The surface this binder covered, on a response regulator from Litorimonas, consisted of helical residues and neighbouring loops, with nonpolar side chains lying among aspartates and glutamates.

Target sequence: MSKSVLIVEDDPLIAMDMEDFFESKNYDILGPAFNVADALNLLKDNQPDCATLDYNLGKETSVPIADILYNSNVPFVFVTGRMAEIKRENDLPSAPVLTKPVHYTEILAHFD

Starting binder, a 63-residue minibinder: PKFYVYKVKRKTKNGKTYVFALVDENGNTTYFKDVSELLKYAKSVSPEFLREVFKEVKRLLRQ

Modelled complex:
């Protein structure tokens, strides 16, 4: 039985590229979700084995998604273009933070 | 609301290329020069539409 990964990324081209990568590693894809609302809807009925969260989703951040995953003991990583933005967040759940540009193999290394 | 997405072969001075056609529920066709423009448009319409167009684009690209 394959593992599932939730991909949260607001750029659909990047999301497609990530989906292709994780599928090539025999993951089932949950999503991709392009915003917080999409991700929360997916999480109502599904629990992924792991997740990759772009920190910035345009007008919002992925923190609400991270809160749910953290409380459900689902491992995840943040991906950000600006580490300083993430460090200003007072209530951020503990998780690895990767700065762009990121190799997807770096993301994968955190899931096992 | 239903729509159709398909690739259209187009001849240019630099050879042949593909553009993407979106046919909306009223039968109007809009052409996009690449996947990026199509997905950007879909994102501007709604999250639900983006998700549906994303699925169709993945299907077309995997053919």
């Amino acid at each position: 039985m394959s593992k599932s990964v939730l991909i949260v990324e607001d750029d659909p081209l990047i999301a497609m590229d990530m989906e292709d990568f994780f599928e090539s590693k025999n993951y089932d894809i949950l999503g991709p979700a392009f915003n917080v609302a999409d991700a929360l809807n997916l999480l109502k009925d599904n629990q992924p084995d792991c997740a990759t969260l772009d920190y910035n989703l345009g007008k919002e951040t992925s923190v609400p998604i991270a809160d749910i995953l953290y409380n459900s003991n689902v491992p995840f990583v943040f991906v950000t273009g600006r580490m300083a933005e993430i460090k200003r967040e007072n209530d951020l759940p503990s998780a690895p933070v990767l700065t762009k540009p990121v190799h997807y193999t770096e993301i994968l290394a955190h899931f096992d | 609301p239903k729509f159709y997405v398909y690739k259209v072969k187009r001849k240019t001075k630099n050879g042949k290329t593909y553009v993407f056609a979106l046919v909306d529920e009223n039968g109007n066709t809009t052409y996009f020069k690449d996947v990026s423009e199509l997905l950007k448009y879909a994102k501007s319409v709604s999250p639900e539409f983006l998700r549906e167009v994303f699925k169709e684009v993945k299907r077309l690209l995997r053919q």

All structures and binding outcomes here were computed, and none was measured. Each variant was compared with the parent, the best design up to that point. Swapped residues belong to the binder, and the residues they contact belong to the target.

## Variant 1

V35->A + F54->Y changed the binder's first and second helices, respectively. The starting design had no reliable placement on the target, so neither old residue had assignable contacts.

The predicted interaction benefited, and this became the parent. A35 made no stable contact, while Y54 lay against P12, M16, P32 and F34 and hydrogen-bonded to E19 and the M16 backbone. Tyrosine's added hydroxyl probably helped anchor the ring, though the swaps were not tested separately.

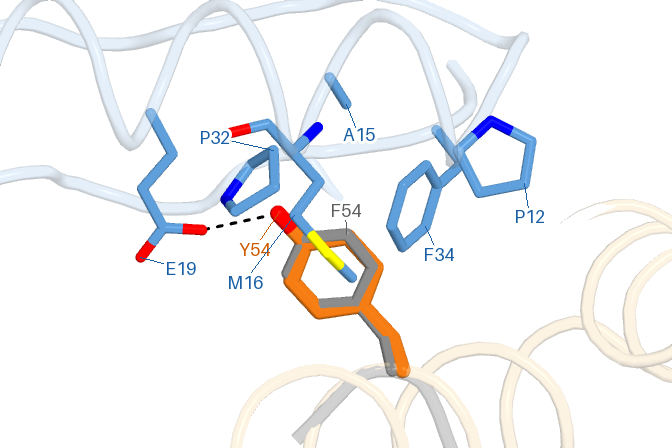
F54->Y near target P12, M16, E19, P32 and F34, with the old side chain gray, the new one orange and target residues blue. Only one of the repeated predictions is pictured each time, with dashes for its possible hydrogen bonds; the discussion ignores those that don't recur across predictions.

## Variant 2

R51->K + Y54->R replaced that tyrosine and a second-helix arginine that rested on F34 and formed a salt bridge with D38.

Predicted affinity decreased sharply, and no dependable binding arrangement emerged. A flexible, charged arginine seems a poor substitute for a ring on a nonpolar patch, but either swap could have been responsible.

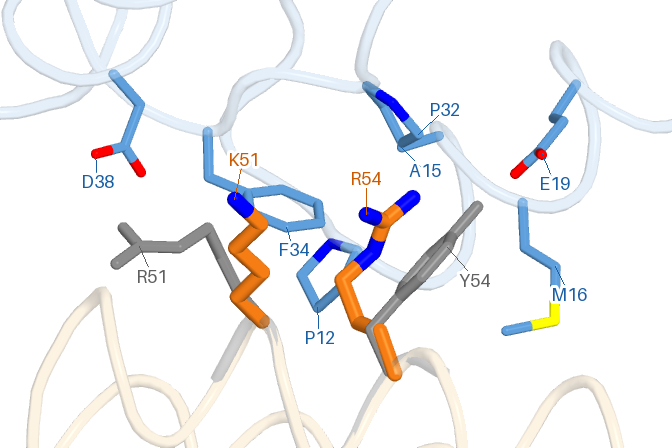
Y54->R + R51->K laid onto the parent's pose, near target P12, M16, F34 and D38.

## Variant 3

L50->M altered a second-helix leucine nestled against P12 and F34.

The binder was predicted to bind more loosely. M50 kept both contacts and K58 gained a salt bridge to E23, but R51 lost its packing against F34 and D38, and V57 against M16. The longer, unbranched chain may have shifted how the helix sat.

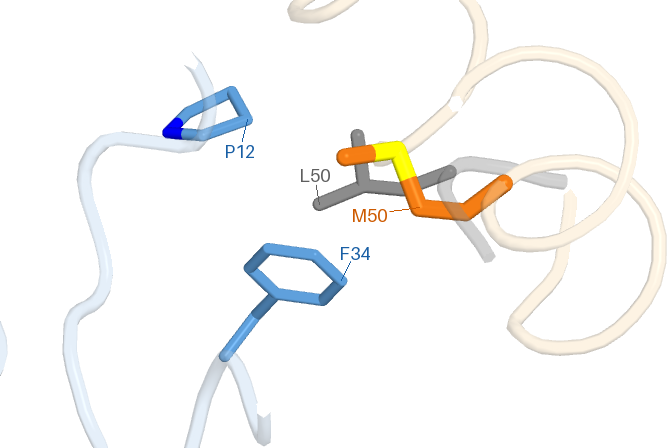
L50->M beside target P12 and F34.

## Variant 4

L50->F + R62->Q changed the same leucine, along with an arginine near the binder's end that paired with D20 and E23.

This was a predicted downgrade, and the binder's placement became uncertain. Glutamine cannot form salt bridges and phenylalanine may have crowded P12 and F34, but their effects could not be separated.

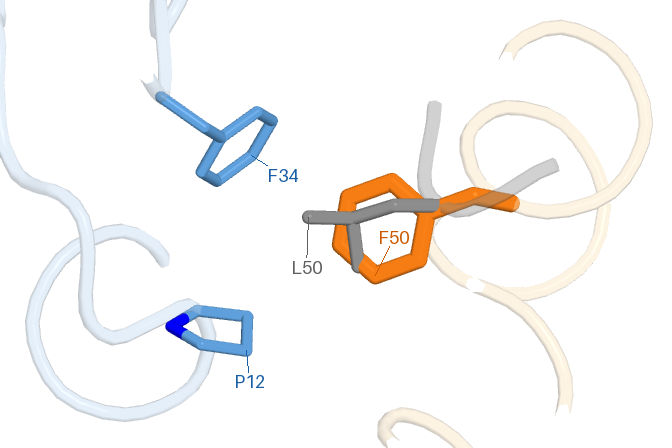
L50->F beside target P12 and F34.

## Variant 5

P47->Y + Y54->V + K58->Y changed three second-helix residues. P47 grazed N35 and D38, Y54 covered the nonpolar patch, and K58 lay along M16 and formed a salt bridge with E19.

The modelled interaction suffered badly, leaving no credible docking. Losing the ring and hydroxyl at 54 and the charge at 58 could both have contributed.

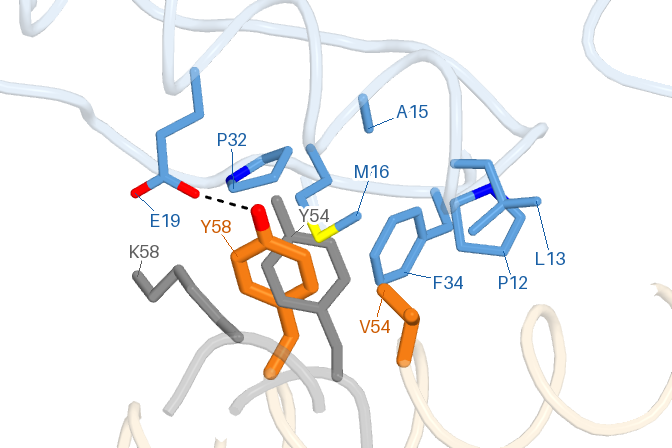
Y54->V + K58->Y near target P12, M16, E19, P32 and F34.

## Variant 6

S36->R + K43->R + K55->R introduced three arginines. In the first helix, S36 touched L13, and K43 bonded to both the backbone and the carboxylate of D10. K55, in the second, had no lasting contact.

Predicted affinity increased, and all three swaps were carried forward. R36 kept L13 and added a salt bridge to D11, while R55 reached E19 and the G31 backbone. R43 retained only the backbone hydrogen bond, and K58 gained salt bridges to D20 and E23. Broader pairing with the target's acids plausibly explained the gain.

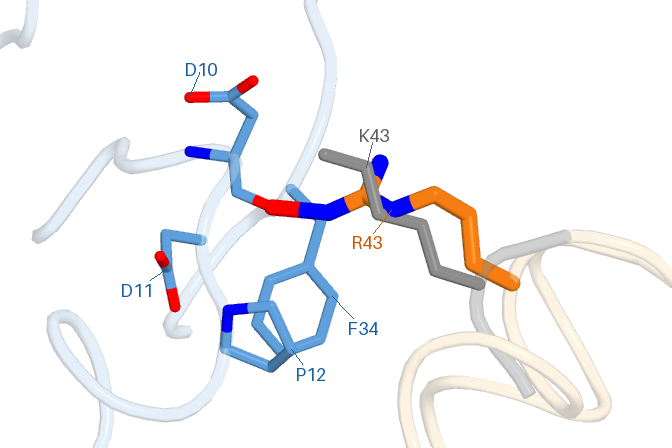
K43->R near target D10, D11, P12 and F34.

## Variant 7

R51->T shortened the side chain that lay on F34 and paired with D38.

The binder was expected to bind about as before, and the parent stayed. T51 only brushed F34 and D38, and Y54 lost its hydrogen bond to the M16 backbone. The D38 salt bridge was apparently dispensable here.

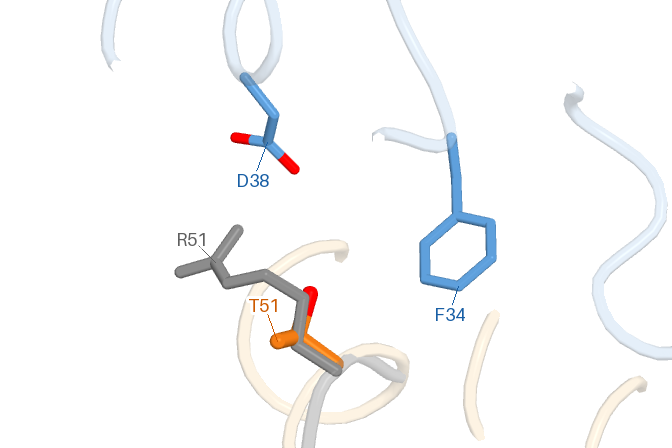
R51->T beside target F34 and D38.

## Variant 8

R51->K put another positive residue in place of the arginine contacting F34 and D38.

This was a severe predicted downgrade, with no trustworthy placement. The contacts did not explain why lysine fared so poorly when threonine was tolerated. This swap alone might also have accounted for variant 2.

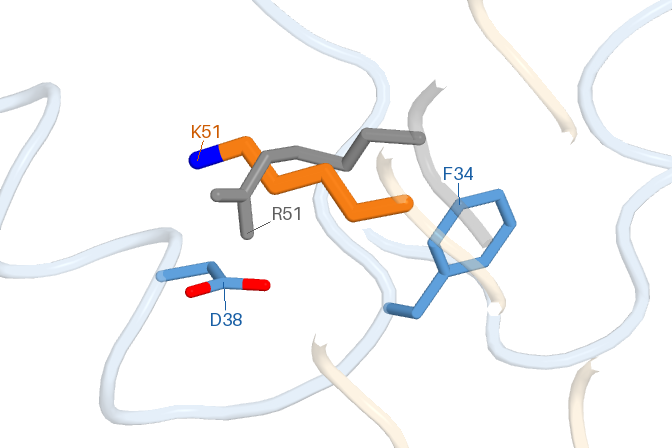
R51->K beside target F34 and D38.

## Variant 9

R55->I + K58->R changed two residues that shared E19. R55 also hydrogen-bonded to the G31 backbone, while K58 touched M16 and paired with D20 and E23.

The predicted interaction suffered greatly, and the binding geometry became unreliable. Isoleucine could make neither of R55's polar bonds, making it the likelier cause, since position 58 kept its charge.

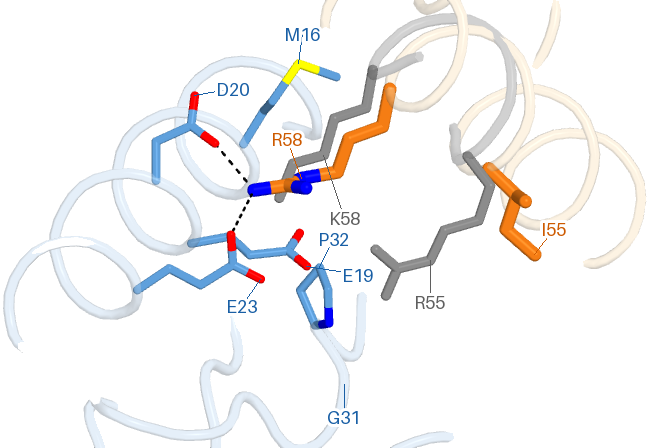
K58->R + R55->I near target M16, E19, D20, E23 and G31.

## Variant 10

P47->G + R55->Q + K58->M replaced the proline skimming N35 and D38 and two basic residues that between them engaged E19, D20 and E23.

Computed affinity fell steeply, with no well-defined complex. Removing two positive charges opposite an acidic cluster was a plausible cause, and glycine may also have loosened the helix.

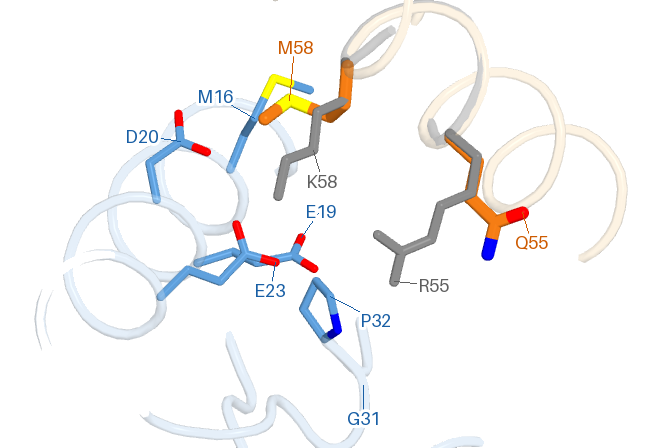
K58->M + R55->Q laid onto the parent's pose, near target M16, E19, D20 and E23.

## Variant 11

R36->M + R43->H + K58->F changed both helices. R36 had contacted D11 and L13, R43 the D10 backbone, and K58 both M16 and the acidic cluster.

The binder was predicted to bind far more loosely and could not be placed with confidence. Larger nonpolar contacts evidently could not be counted on to replace charge pairing, although no single swap could be blamed.

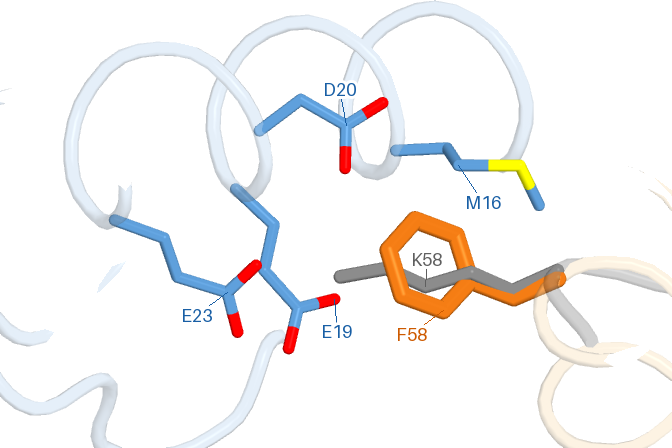
K58->F laid onto the parent's pose, near target M16, E19, D20 and E23.

## Variant 12

R36->K + L50->F replaced the arginine on D11 and L13 and the leucine on P12 and F34.

The pair was a downgrade to modelled binding. K36 lost D11 and scarcely reached L13, while F50 kept the leucine's partners. R43 gained a hydrogen bond to the F34 backbone and Y54 packed against E19, but R51 lost its D38 salt bridge. Lysine's shorter reach, phenylalanine's bulk, or both may have been responsible.

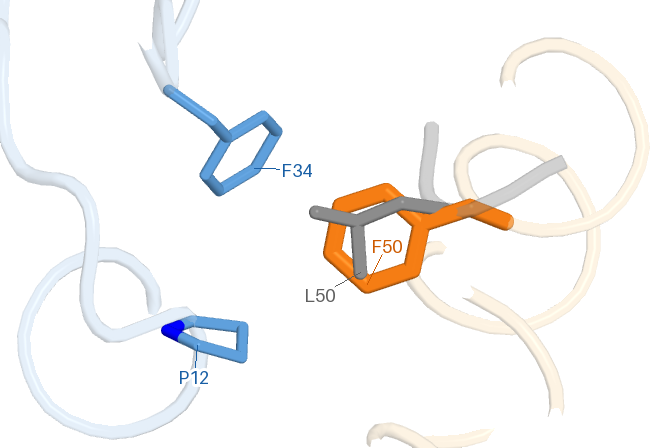
L50->F beside target P12 and F34.

## Variant 13

L39->F enlarged a first-helix residue that sat against P12 and L13.

The predicted interaction benefited, making this the new parent. F39 held both contacts and extended to M16. As the only swap, it earned the credit, probably because its ring covered more nonpolar surface.

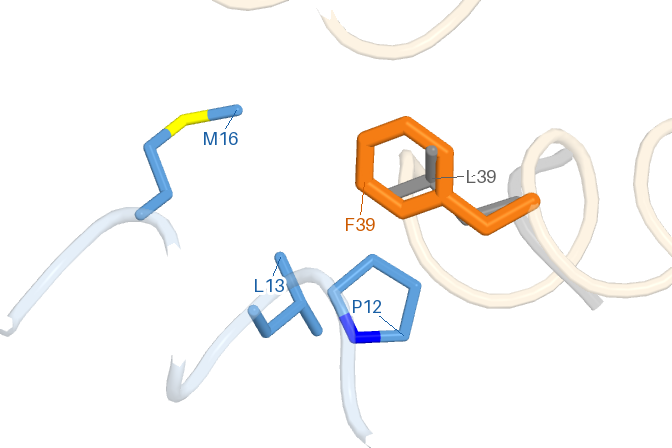
L39->F beside target P12, L13 and M16.

## Variant 14

R43->V + P47->D + R51->V changed the hydrogen-bond donor to the D10 backbone, the proline grazing N35 and D38, and the arginine on F34 and D38.

Predicted affinity dropped heavily. V43 made no stable contact, D47 just brushed N35, and V51 kept only F34. Since position 51 had tolerated threonine, the lost D10 bond or the added negative charge near D38 may have mattered more.

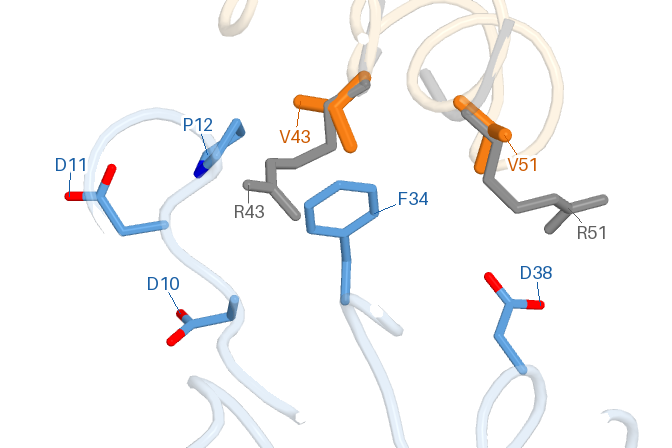
R51->V + R43->V near target D10, P12, F34 and D38.

## Variant 15

Y4->E + N26->K + K58->R changed a strand residue and a loop residue, neither in steady contact with the target, plus the lysine that lay on M16 and E19 and paired with D20 and E23.

The binder was predicted to bind more tightly, and this became the parent. E4 and K26 remained out of contact, while R58 kept the lysine's partners and added a salt bridge to E19. Its broad guanidinium group may suit clustered acids, though the other swaps could have helped indirectly. The result also pointed toward R55->I as the problem in variant 9.

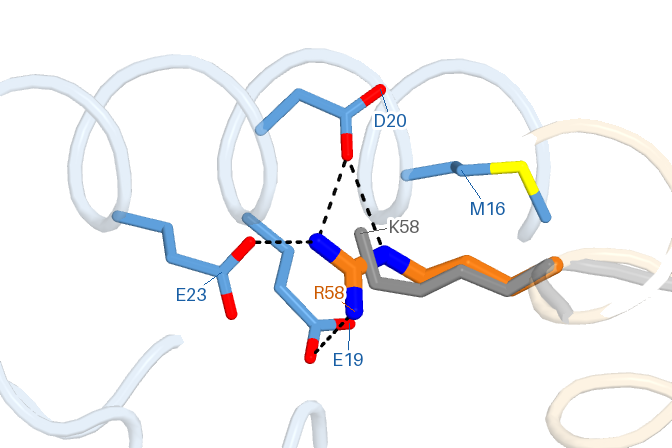
K58->R beside target M16, E19, D20 and E23.

## Variant 16

F39->Y + Y54->W + R62->Y replaced the ring on P12, L13 and M16, the hydrogen-bonding tyrosine, and the arginine paired with D20 and E23.

This was a large predicted downgrade, leaving no convincing placement. A hydroxyl on nonpolar surface, an oversized ring and lost salt bridges were all possible causes.

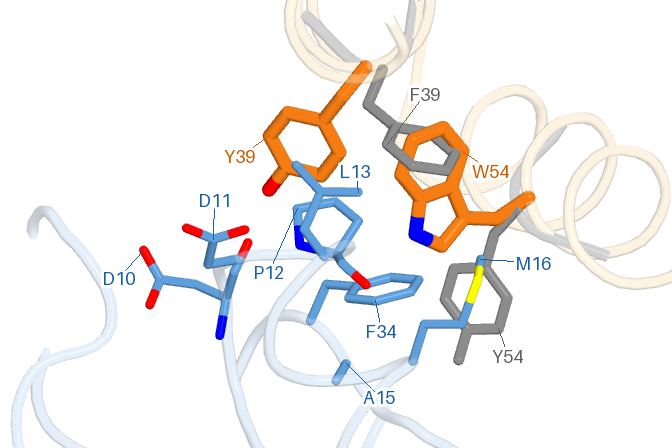
Y54->W + F39->Y laid onto the parent's pose, near target P12, L13, M16 and F34.

## What the target favors

Variant 15 was the best design overall, with a confidently modelled interface and far better predicted binding than the start. It carried Y4->E + N26->K + V35->A + S36->R + L39->F + K43->R + F54->Y + K55->R + K58->R.

Final sequence: PKFEVYKVKRKTKNGKTYVFALVDEKGNTTYFKDARELFKYARSVSPEFLREVYREVRRLLRQ

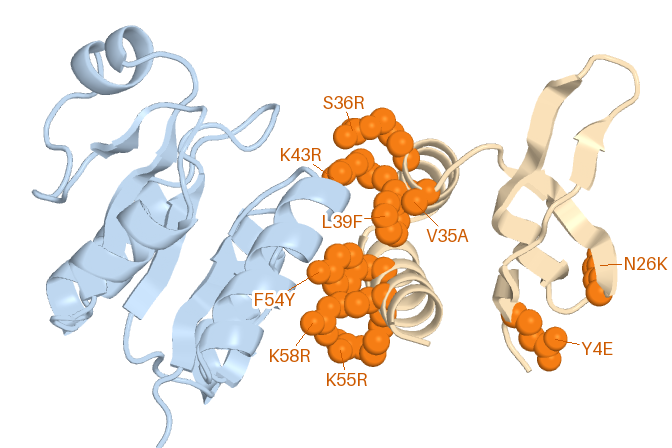
The final complex, with the target pale blue, the binder pale orange and side chains that differ from the start as orange spheres.

The predictions favored covering the target's P12, L13, M16, P32 and F34 with closely fitted side chains. On the binder, that meant phenylalanine at 39, leucine at 50, and tyrosine at 54, which also hydrogen-bonded to E19 and the M16 backbone.

Around this core they favored arginines: binder R36 for target D11, R43 for the D10 backbone, and R58 and R62 for the cluster of E19, D20 and E23. R55 was not among the final contacts, but both variants replacing it fared badly. R51 paired with D38, although threonine served about as well.

The predictions argued against lysine at 51, methionine or phenylalanine at 50, replacing Y54, and removing positive charge opposite the acids. Only the lysine and methionine warnings rested on single swaps, so the others are less certain.